The target is RraB, a protein inhibitor of ribonuclease E, from the Rhizobium/Agrobacterium group; the sequence used may be a single domain of it. The site lies mainly on two helical stretches, with a neighbouring loop and strand at the edge.

Target sequence: MDDTFPDDEHGDVLRQMKEQGDDLSAPRDVDFSVVFPDEASAQSFIEIMKTHFDKIRYSKIETLEQPTWDVTATRFMIPSYREITQMEQLLGNAAAEFGGENDGWGCFSVIK

The binder is a nanobody, numbered sequentially along its chain and not by an antibody scheme.

Starting sequence: EVQLVESGGGLVQAGGSLRLSCVASGIDIELNFLAWYRQPPGNERDWVATIFDEWTGLADSVKGRFTVSRDNAKNTLYLQMNSLEPEDTATYYCWDITNAIWGQGTLVTVSS

Modelled complex:
């Protein structure tokens, strides 16, 4: 019981992964997404973050209302609840400086 | 009370060196994403350096001249500035991105 995930968005994802047989102690590429209202803001964010991630890329996402710029930062890590939530907070705070916000995270499963 | 306090700024001749300090109180900076920014007179804040875990990042304009580091025992972030140029004149700020906290700034003036 002490090892259960918190009852929140990130905890729910990790719980579902574990229930589907994912080996959560295995490190893997974890993708973190943030979105920005314009390309210049996305580029400014990437400039300060790029040496701290294994890979960063971005693309323009056309929507009916206005386009957005999706930045995906990839880090090879164990997807623990603590590290995922700390990274989401870090990326959200950095993105907010440039008018952006978190847009989720994900990774491929590691089944054993 | 959580605070970041910068010091070490001053007047220096071109080619000289300064070391800036950012002392944190009320938080432990060891695991935090920390940054130096600077604001030249009449301009917006520009990124200078980041440090997270064991990795650092530097703006292209300061690579080879500036170094960022921290001393966890003193809860202090440093910026070592060598080969200073008049264009480095600015108020320098530290930023704890993890906690979304800025310092008050320390002025660096580089004269020819």
């Amino acid at each position: 019981m002490d090892d259960t995930f918190p009852d929140d968005e990130h905890g729910d994802v990790l719980r579902q992964m574990k229930e589907q047989g994912d080996d959560l102690s295995a490190p893997r590429d974890v993708d973190f997404s943030v979105v920005f209202p314009d390309e210049a803001s996305a580029q400014s964010f990437i400039e300060i973050m790029k040496t701290h991630f294994d890979k960063i890329r971005y693309s323009k996402i056309e929507t009916l209302e206005q386009p957005t710029w999706d930045v995906t930062a990839t880090r090879f890590m164990i997807p623990s609840y603590r590290e995922i939530t700390q990274m989401e907070q870090l990326l959200g705070n950095a993105a907010a400086e440039f008018g952006g916000e978190n847009d989720g995270w994900g990774c491929f499963s590691v089944i054993k | 009370e959580v605070q970041l306090v910068e010091s070490g700024g001053g007047l220096v001749q071109a080619g000289g060196s300064l070391r800036l300090s950012c002392v944190a109180s009320g938080i432990d900076i060891e695991l935090n994403f920390l940054a130096w920014y600077r604001q030249p007179p009449g301009n917006e804040r520009d990124w200078v350096a980041t440090i997270f875990d064991e990795w650092t990042g530097l703006a292209d304009s300061v690579k080879g001249r500036f170094t960022v580091s921290r001393d966890n025992a003193k809860n202090t972030l440093y910026l070592q500035m060598n080969s200073l140029e008049p264009e480095d004149t600015a108020t320098y700020y530290c930023w704890d991105i993890t906690n979304a906290i800025w310092g008050q700034g320390t002025l660096v003036t580089v004269s020819s």

Every structure and outcome here comes from computational prediction, and none has been measured at the bench. Each trial mutates the best design so far, the current lead, and is compared with it.

## Glutamate at 33

What does Phe33Glu do in the binder's CDR1? It is predicted to impair binding. The original ring rests against the target's Met49, His52 and Leu90, whereas the variant cannot be placed reliably. A carboxylate is probably costly to bury on this largely nonpolar patch.

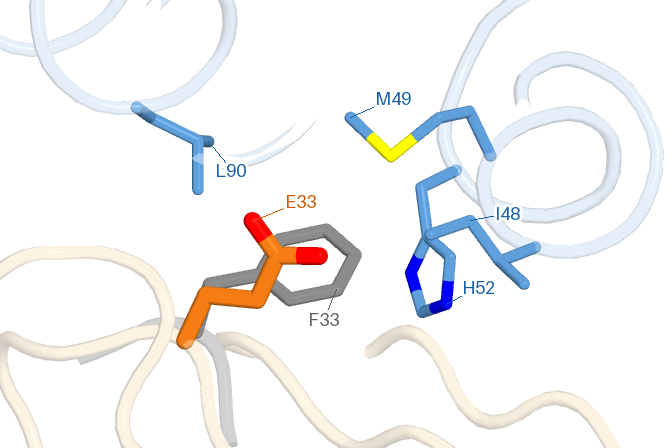
Phe33Glu laid onto the earlier pose, with the old side chain gray, the new one orange and target Ile48, Met49, His52 and Leu90 blue. These views use one predicted model apiece and draw its polar contacts as dashes; only those that persist from model to model count as bonds in the text.

## Valine at 56

Does Thr56Val, in CDR2, make a difference? Computed binding stays about level, so the mutation is not kept. Threonine forms a backbone hydrogen bond with the target's Thr51, while the similarly shaped valine only grazes Thr51 and His52. That bond seems to contribute little.

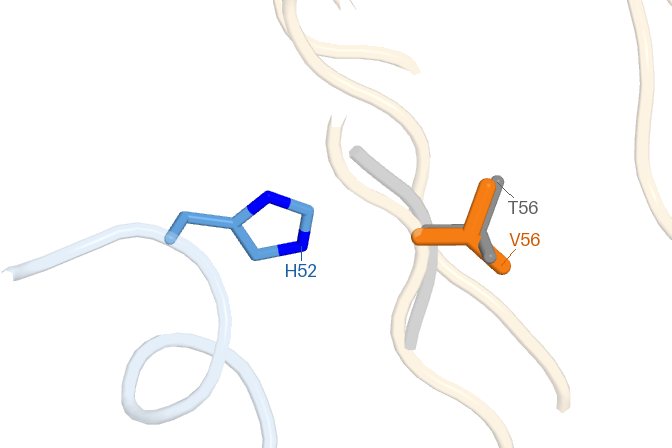
Thr56Val beside target His52.

## Glutamine at 50

How does Thr50Gln fare, also in CDR2? It ranks lower. Threonine both nestles against the target's His52 and hydrogen-bonds to it; with glutamine, no dependable binding mode emerges. Glutamine can form hydrogen bonds too, but its polar end may reach too far for this partner.

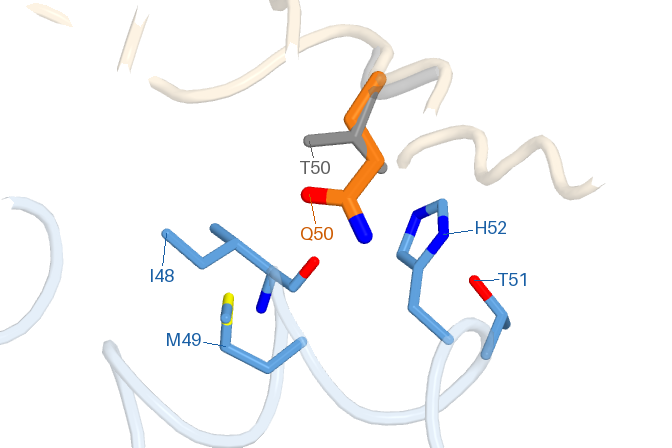
Thr50Gln laid onto the earlier pose, near target Ile48, Met49, Thr51 and His52.

## Proline at 53

What follows from Asp53Pro in CDR2? The predicted effect is negative. Aspartate only brushes the target's Arg75, yet the variant's placement becomes uncertain. So faint a contact hardly explains this, though proline may distort the loop as well as remove a charge complementary to arginine.

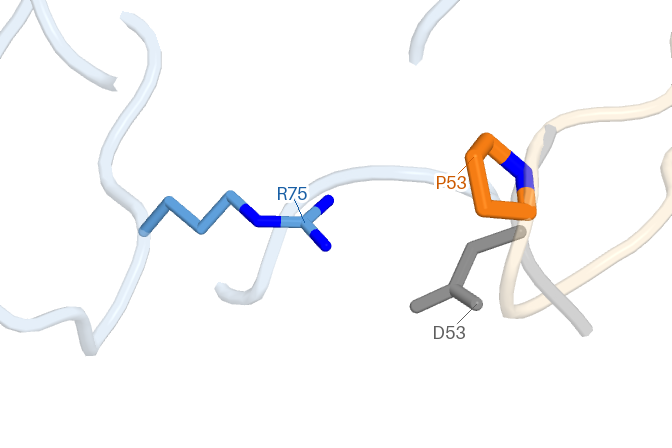
Asp53Pro laid onto the earlier pose, near target Arg75.

## Arginine at 33

And a positive charge in CDR1, with Phe33Arg? Computed binding goes down. The ring's fit against the target's Met49, His52 and Leu90 gives way to an unsettled complex. Since both charges rank below phenylalanine, the patch likely prefers a nonpolar partner.

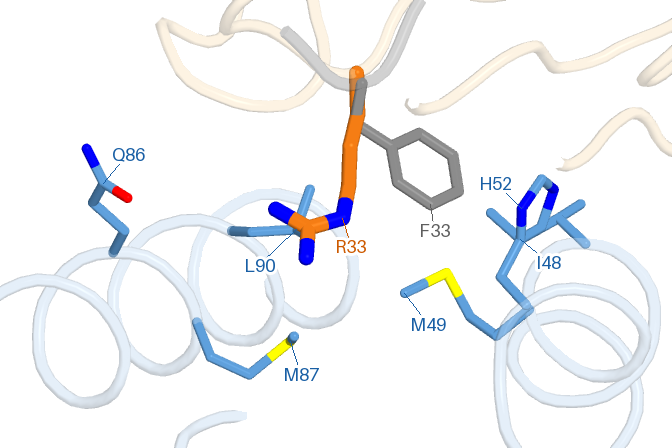
Phe33Arg laid onto the earlier pose, among target Ile48, Met49, His52, Gln86, Met87 and Leu90.

## Valine at 57

What comes of adding a side chain to CDR2 through Gly57Val? It is predicted to be damaging. Glycine lies at the fringe of the target's Thr51 and His52, and the valine variant finds no trustworthy orientation. A branched, nonpolar group may suit this spot or the local backbone poorly.

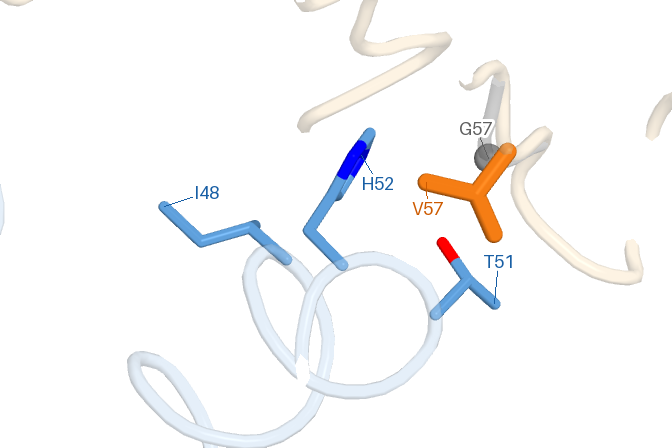
Gly57Val laid onto the earlier pose, near target Ile48, Thr51 and His52.

## Tyrosine at 50

Where does Thr50Tyr rank? It comes in below the current lead. Threonine's close, hydrogen-bonded fit with the target's His52 has no clear replacement, as the variant's position is in doubt. Tyrosine retains a hydroxyl but carries it beyond a bulky ring, which probably does not fit.

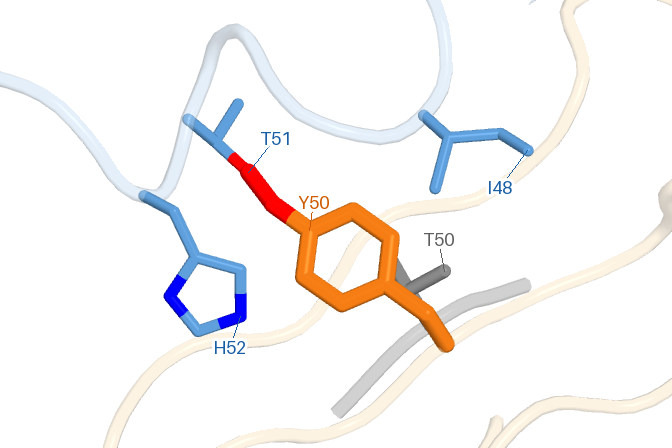
Thr50Tyr near target Ile48, Thr51 and His52.

## Alanine at 56

What about trimming a CDR2 side chain with Thr56Ala? It is predicted to be tolerated, with no real gain, and is not carried forward. The backbone hydrogen bond to the target's Thr51 again gives way to glancing contact with Thr51 and His52, while the binder's Phe52 now reaches target Arg75. Position 56 appears indifferent among these small residues.

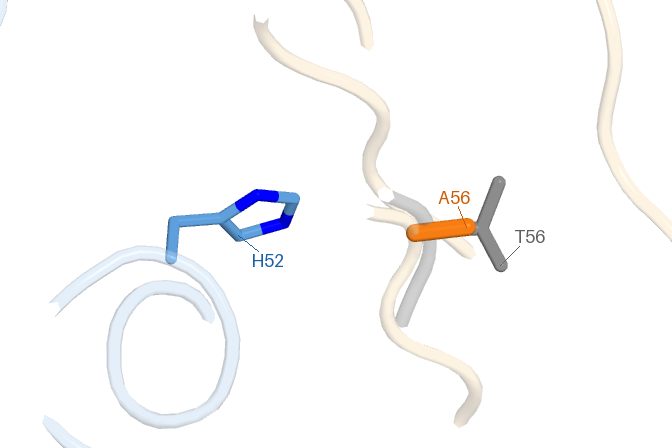
Thr56Ala beside target His52.

## Alanine at 50

What does the same trim do in Thr50Ala? The mutation is predicted to impair binding. Alanine lacks the hydroxyl that can bond to the target's His52, and the modelled complex is unreliable. With smaller and larger replacements all ranking lower, threonine seems to supply both the right reach and the right chemistry.

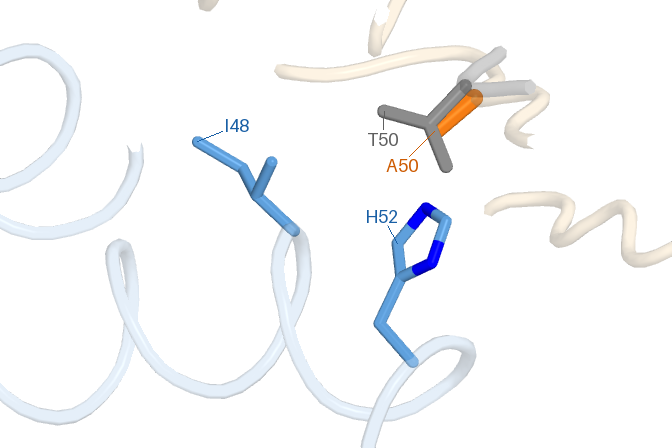
Thr50Ala near target Ile48 and His52.

## Aspartate at 97

Turning to CDR3, what is the effect of Ile97Asp? Computed binding falls. Isoleucine lies along the target's Leu90, Asn93 and Ala94, with a backbone hydrogen bond to Asn93, but the aspartate variant has no well-defined placement. A short, charged side chain presumably cannot cover this mostly nonpolar helix face.

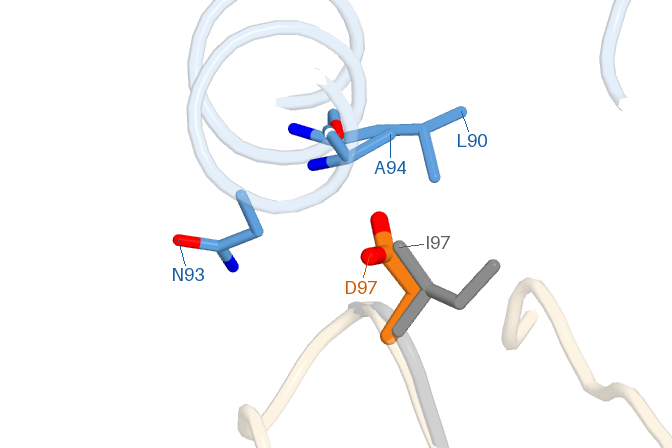
Ile97Asp laid onto the earlier pose, near target Leu90, Asn93 and Ala94.

## Tryptophan at 52

How does a larger ring in CDR2, Phe52Trp, compare? It is predicted to improve binding and becomes the current lead. Phenylalanine meets the target's His52 and Leu90; tryptophan keeps both and extends to target Phe53, Arg75 and Met87. The broader ring probably fills the space between the helices more fully, outweighing the packing that the binder's Ile97 loses with target Asn93.

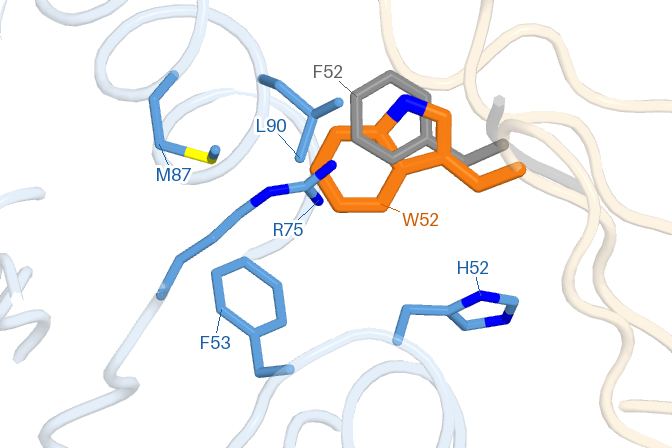
Phe52Trp among target His52, Phe53, Arg75, Met87 and Leu90.

## Phenylalanine at 98

What happens with Thr98Phe in CDR3? The predicted effect is strongly negative. Threonine makes backbone hydrogen bonds with the target's Gln89 and Asn93, and the variant cannot be positioned with any assurance. A bulky, wholly nonpolar ring may sit badly among these polar neighbours.

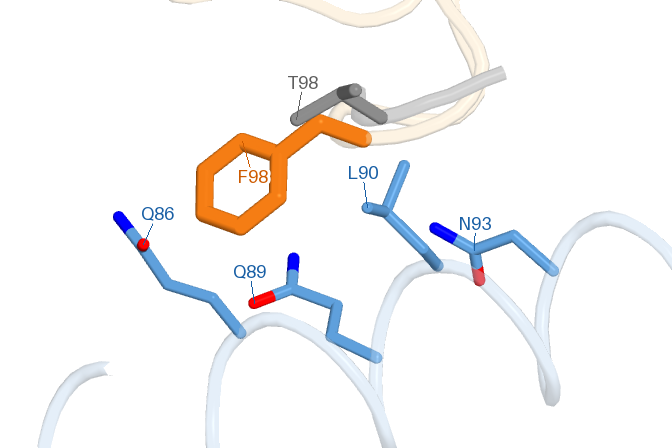
Thr98Phe near target Gln86, Gln89, Leu90 and Asn93.

## Histidine at 98

Does a different ring, in Thr98His, behave the same way? This one ranks about level with the current lead, which keeps its threonine. Histidine retains the backbone hydrogen bond to the target's Asn93, loses the one to Gln89 and leans on Leu90, while the binder's Ile97 regains its packing with Asn93. A ring can evidently fit, perhaps provided it is small and polar.

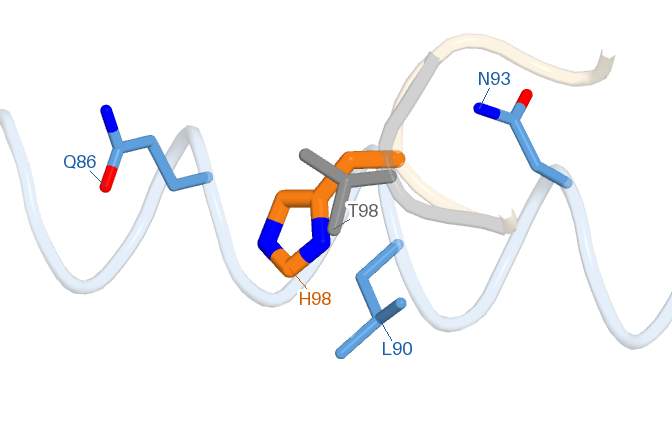
Thr98His near target Gln86, Leu90 and Asn93.

## Aspartate at 57

Back in CDR2, what does Gly57Asp bring? Computed binding goes up, and the mutation joins Trp52 in the current lead. Where glycine scarcely reaches the target's Thr51 and His52, aspartate sits against Thr51 and hydrogen-bonds to it. Valine's side chain cannot make such a bond, which may explain the contrast, although valine was tried before the binder had Trp52.

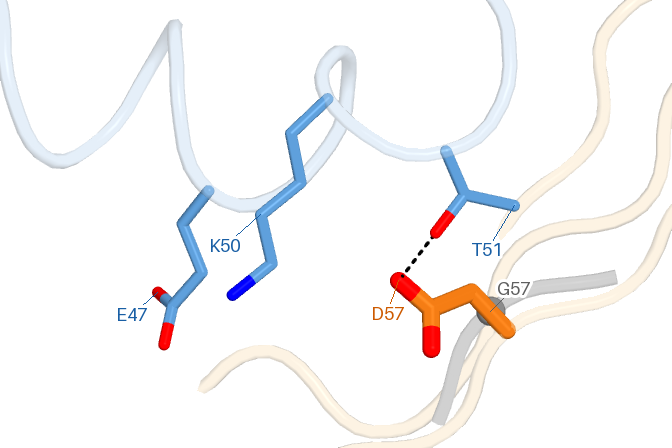
Gly57Asp near target Glu47, Lys50 and Thr51.

## Isoleucine at 55

How does shrinking a CDR2 side chain with Trp55Ile turn out? It is predicted to be advantageous and is carried forward with Trp52 and Asp57. For all its size, tryptophan only skims the target's Thr51 and His52, whereas isoleucine settles against His52. The compact, branched shape likely allows a closer approach.

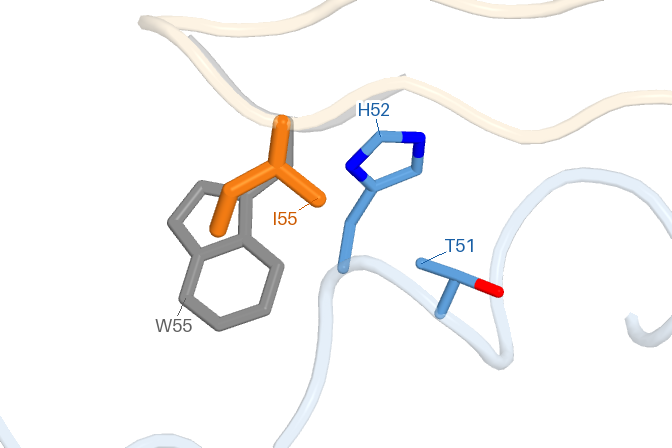
Trp55Ile near target Thr51 and His52.

## Histidine at 55

What if that residue changes again, through Ile55His? The variant ranks lower, so isoleucine stays. Snug contact with the target's His52 fades to a light touch. Neither ring tried here engages it as isoleucine does, suggesting that an aliphatic side chain fits better.

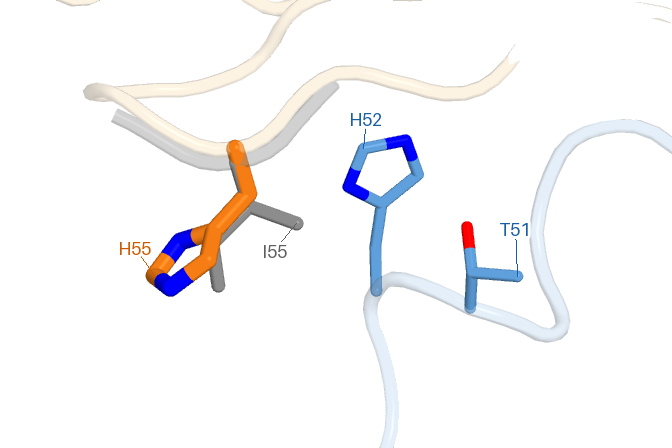
Ile55His near target Thr51 and His52.

## Isoleucine at 33

How does a nonpolar exchange in CDR1, Phe33Ile, perform? Computed binding drops sharply, and phenylalanine is retained. Isoleucine still meets the target's Met49, His52 and Leu90, though the binder's Ile97 loses its hold on Leu90. These contacts hardly account for so large a drop. Nonpolar character alone seems insufficient, and the flat ring may also help position CDR3.

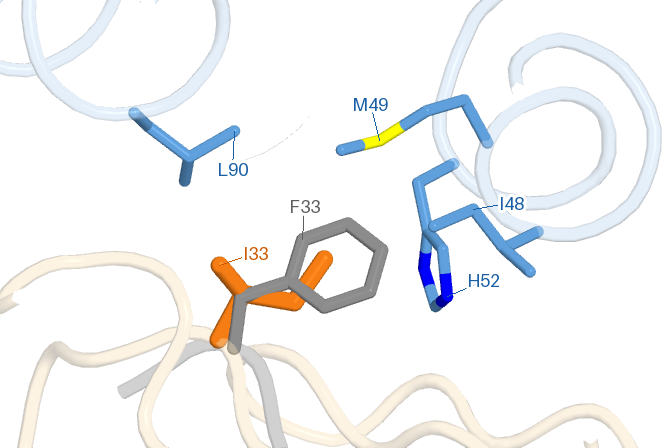
Phe33Ile among target Ile48, Met49, His52 and Leu90.

## What the target asks of a binder

Which design ranks highest overall? It is Phe52Trp + Trp55Ile + Gly57Asp, which ranks far above the start and has a confidently predicted interface.

Final sequence: EVQLVESGGGLVQAGGSLRLSCVASGIDIELNFLAWYRQPPGNERDWVATIWDEITDLADSVKGRFTVSRDNAKNTLYLQMNSLEPEDTATYYCWDITNAIWGQGTLVTVSS

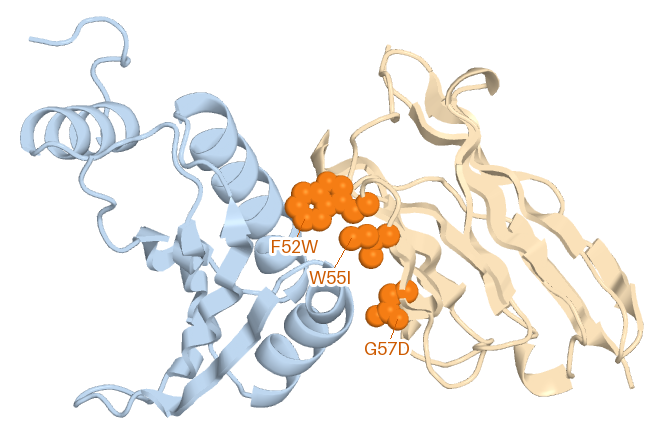
The whole final complex, with the target pale blue, the binder pale orange and the side chains that differ from the start as orange spheres.

The predictions favor close packing around the target's His52 and Leu90. On the binder, that means an aromatic Phe33 and a broad Trp52, each touching both, with a compact, nonpolar Ile55 against target His52 and Ile97 along target Leu90 and Ala94.

They also favor short polar side chains beside this core: the binder's Thr50 bonding to target His52, Asp57 bonding to target Thr51, and Asp53, which forms a salt bridge with target Arg75 in the final model. Binder position 98 accepts threonine or histidine, both keeping a backbone hydrogen bond to target Asn93, and position 56 accepts threonine, valine or alanine.

The binder's Trp47 lies against target Glu47 and Ile48, Trp95 against target Ala94 and Glu97, and Ala100 against target Asn93, while Trp102 hydrogen-bonds to target Glu97. These positions were never varied, so their importance is untested.

What should a binder avoid? The predictions disfavor a charge or isoleucine at 33, glutamine, tyrosine or alanine at 50, proline at 53, the rings tried at 55, valine at 57, aspartate at 97 and phenylalanine at 98. The largest predicted losses come from isoleucine at 33 and phenylalanine at 98, so a nonpolar side chain is favored only where its shape and surroundings suit it.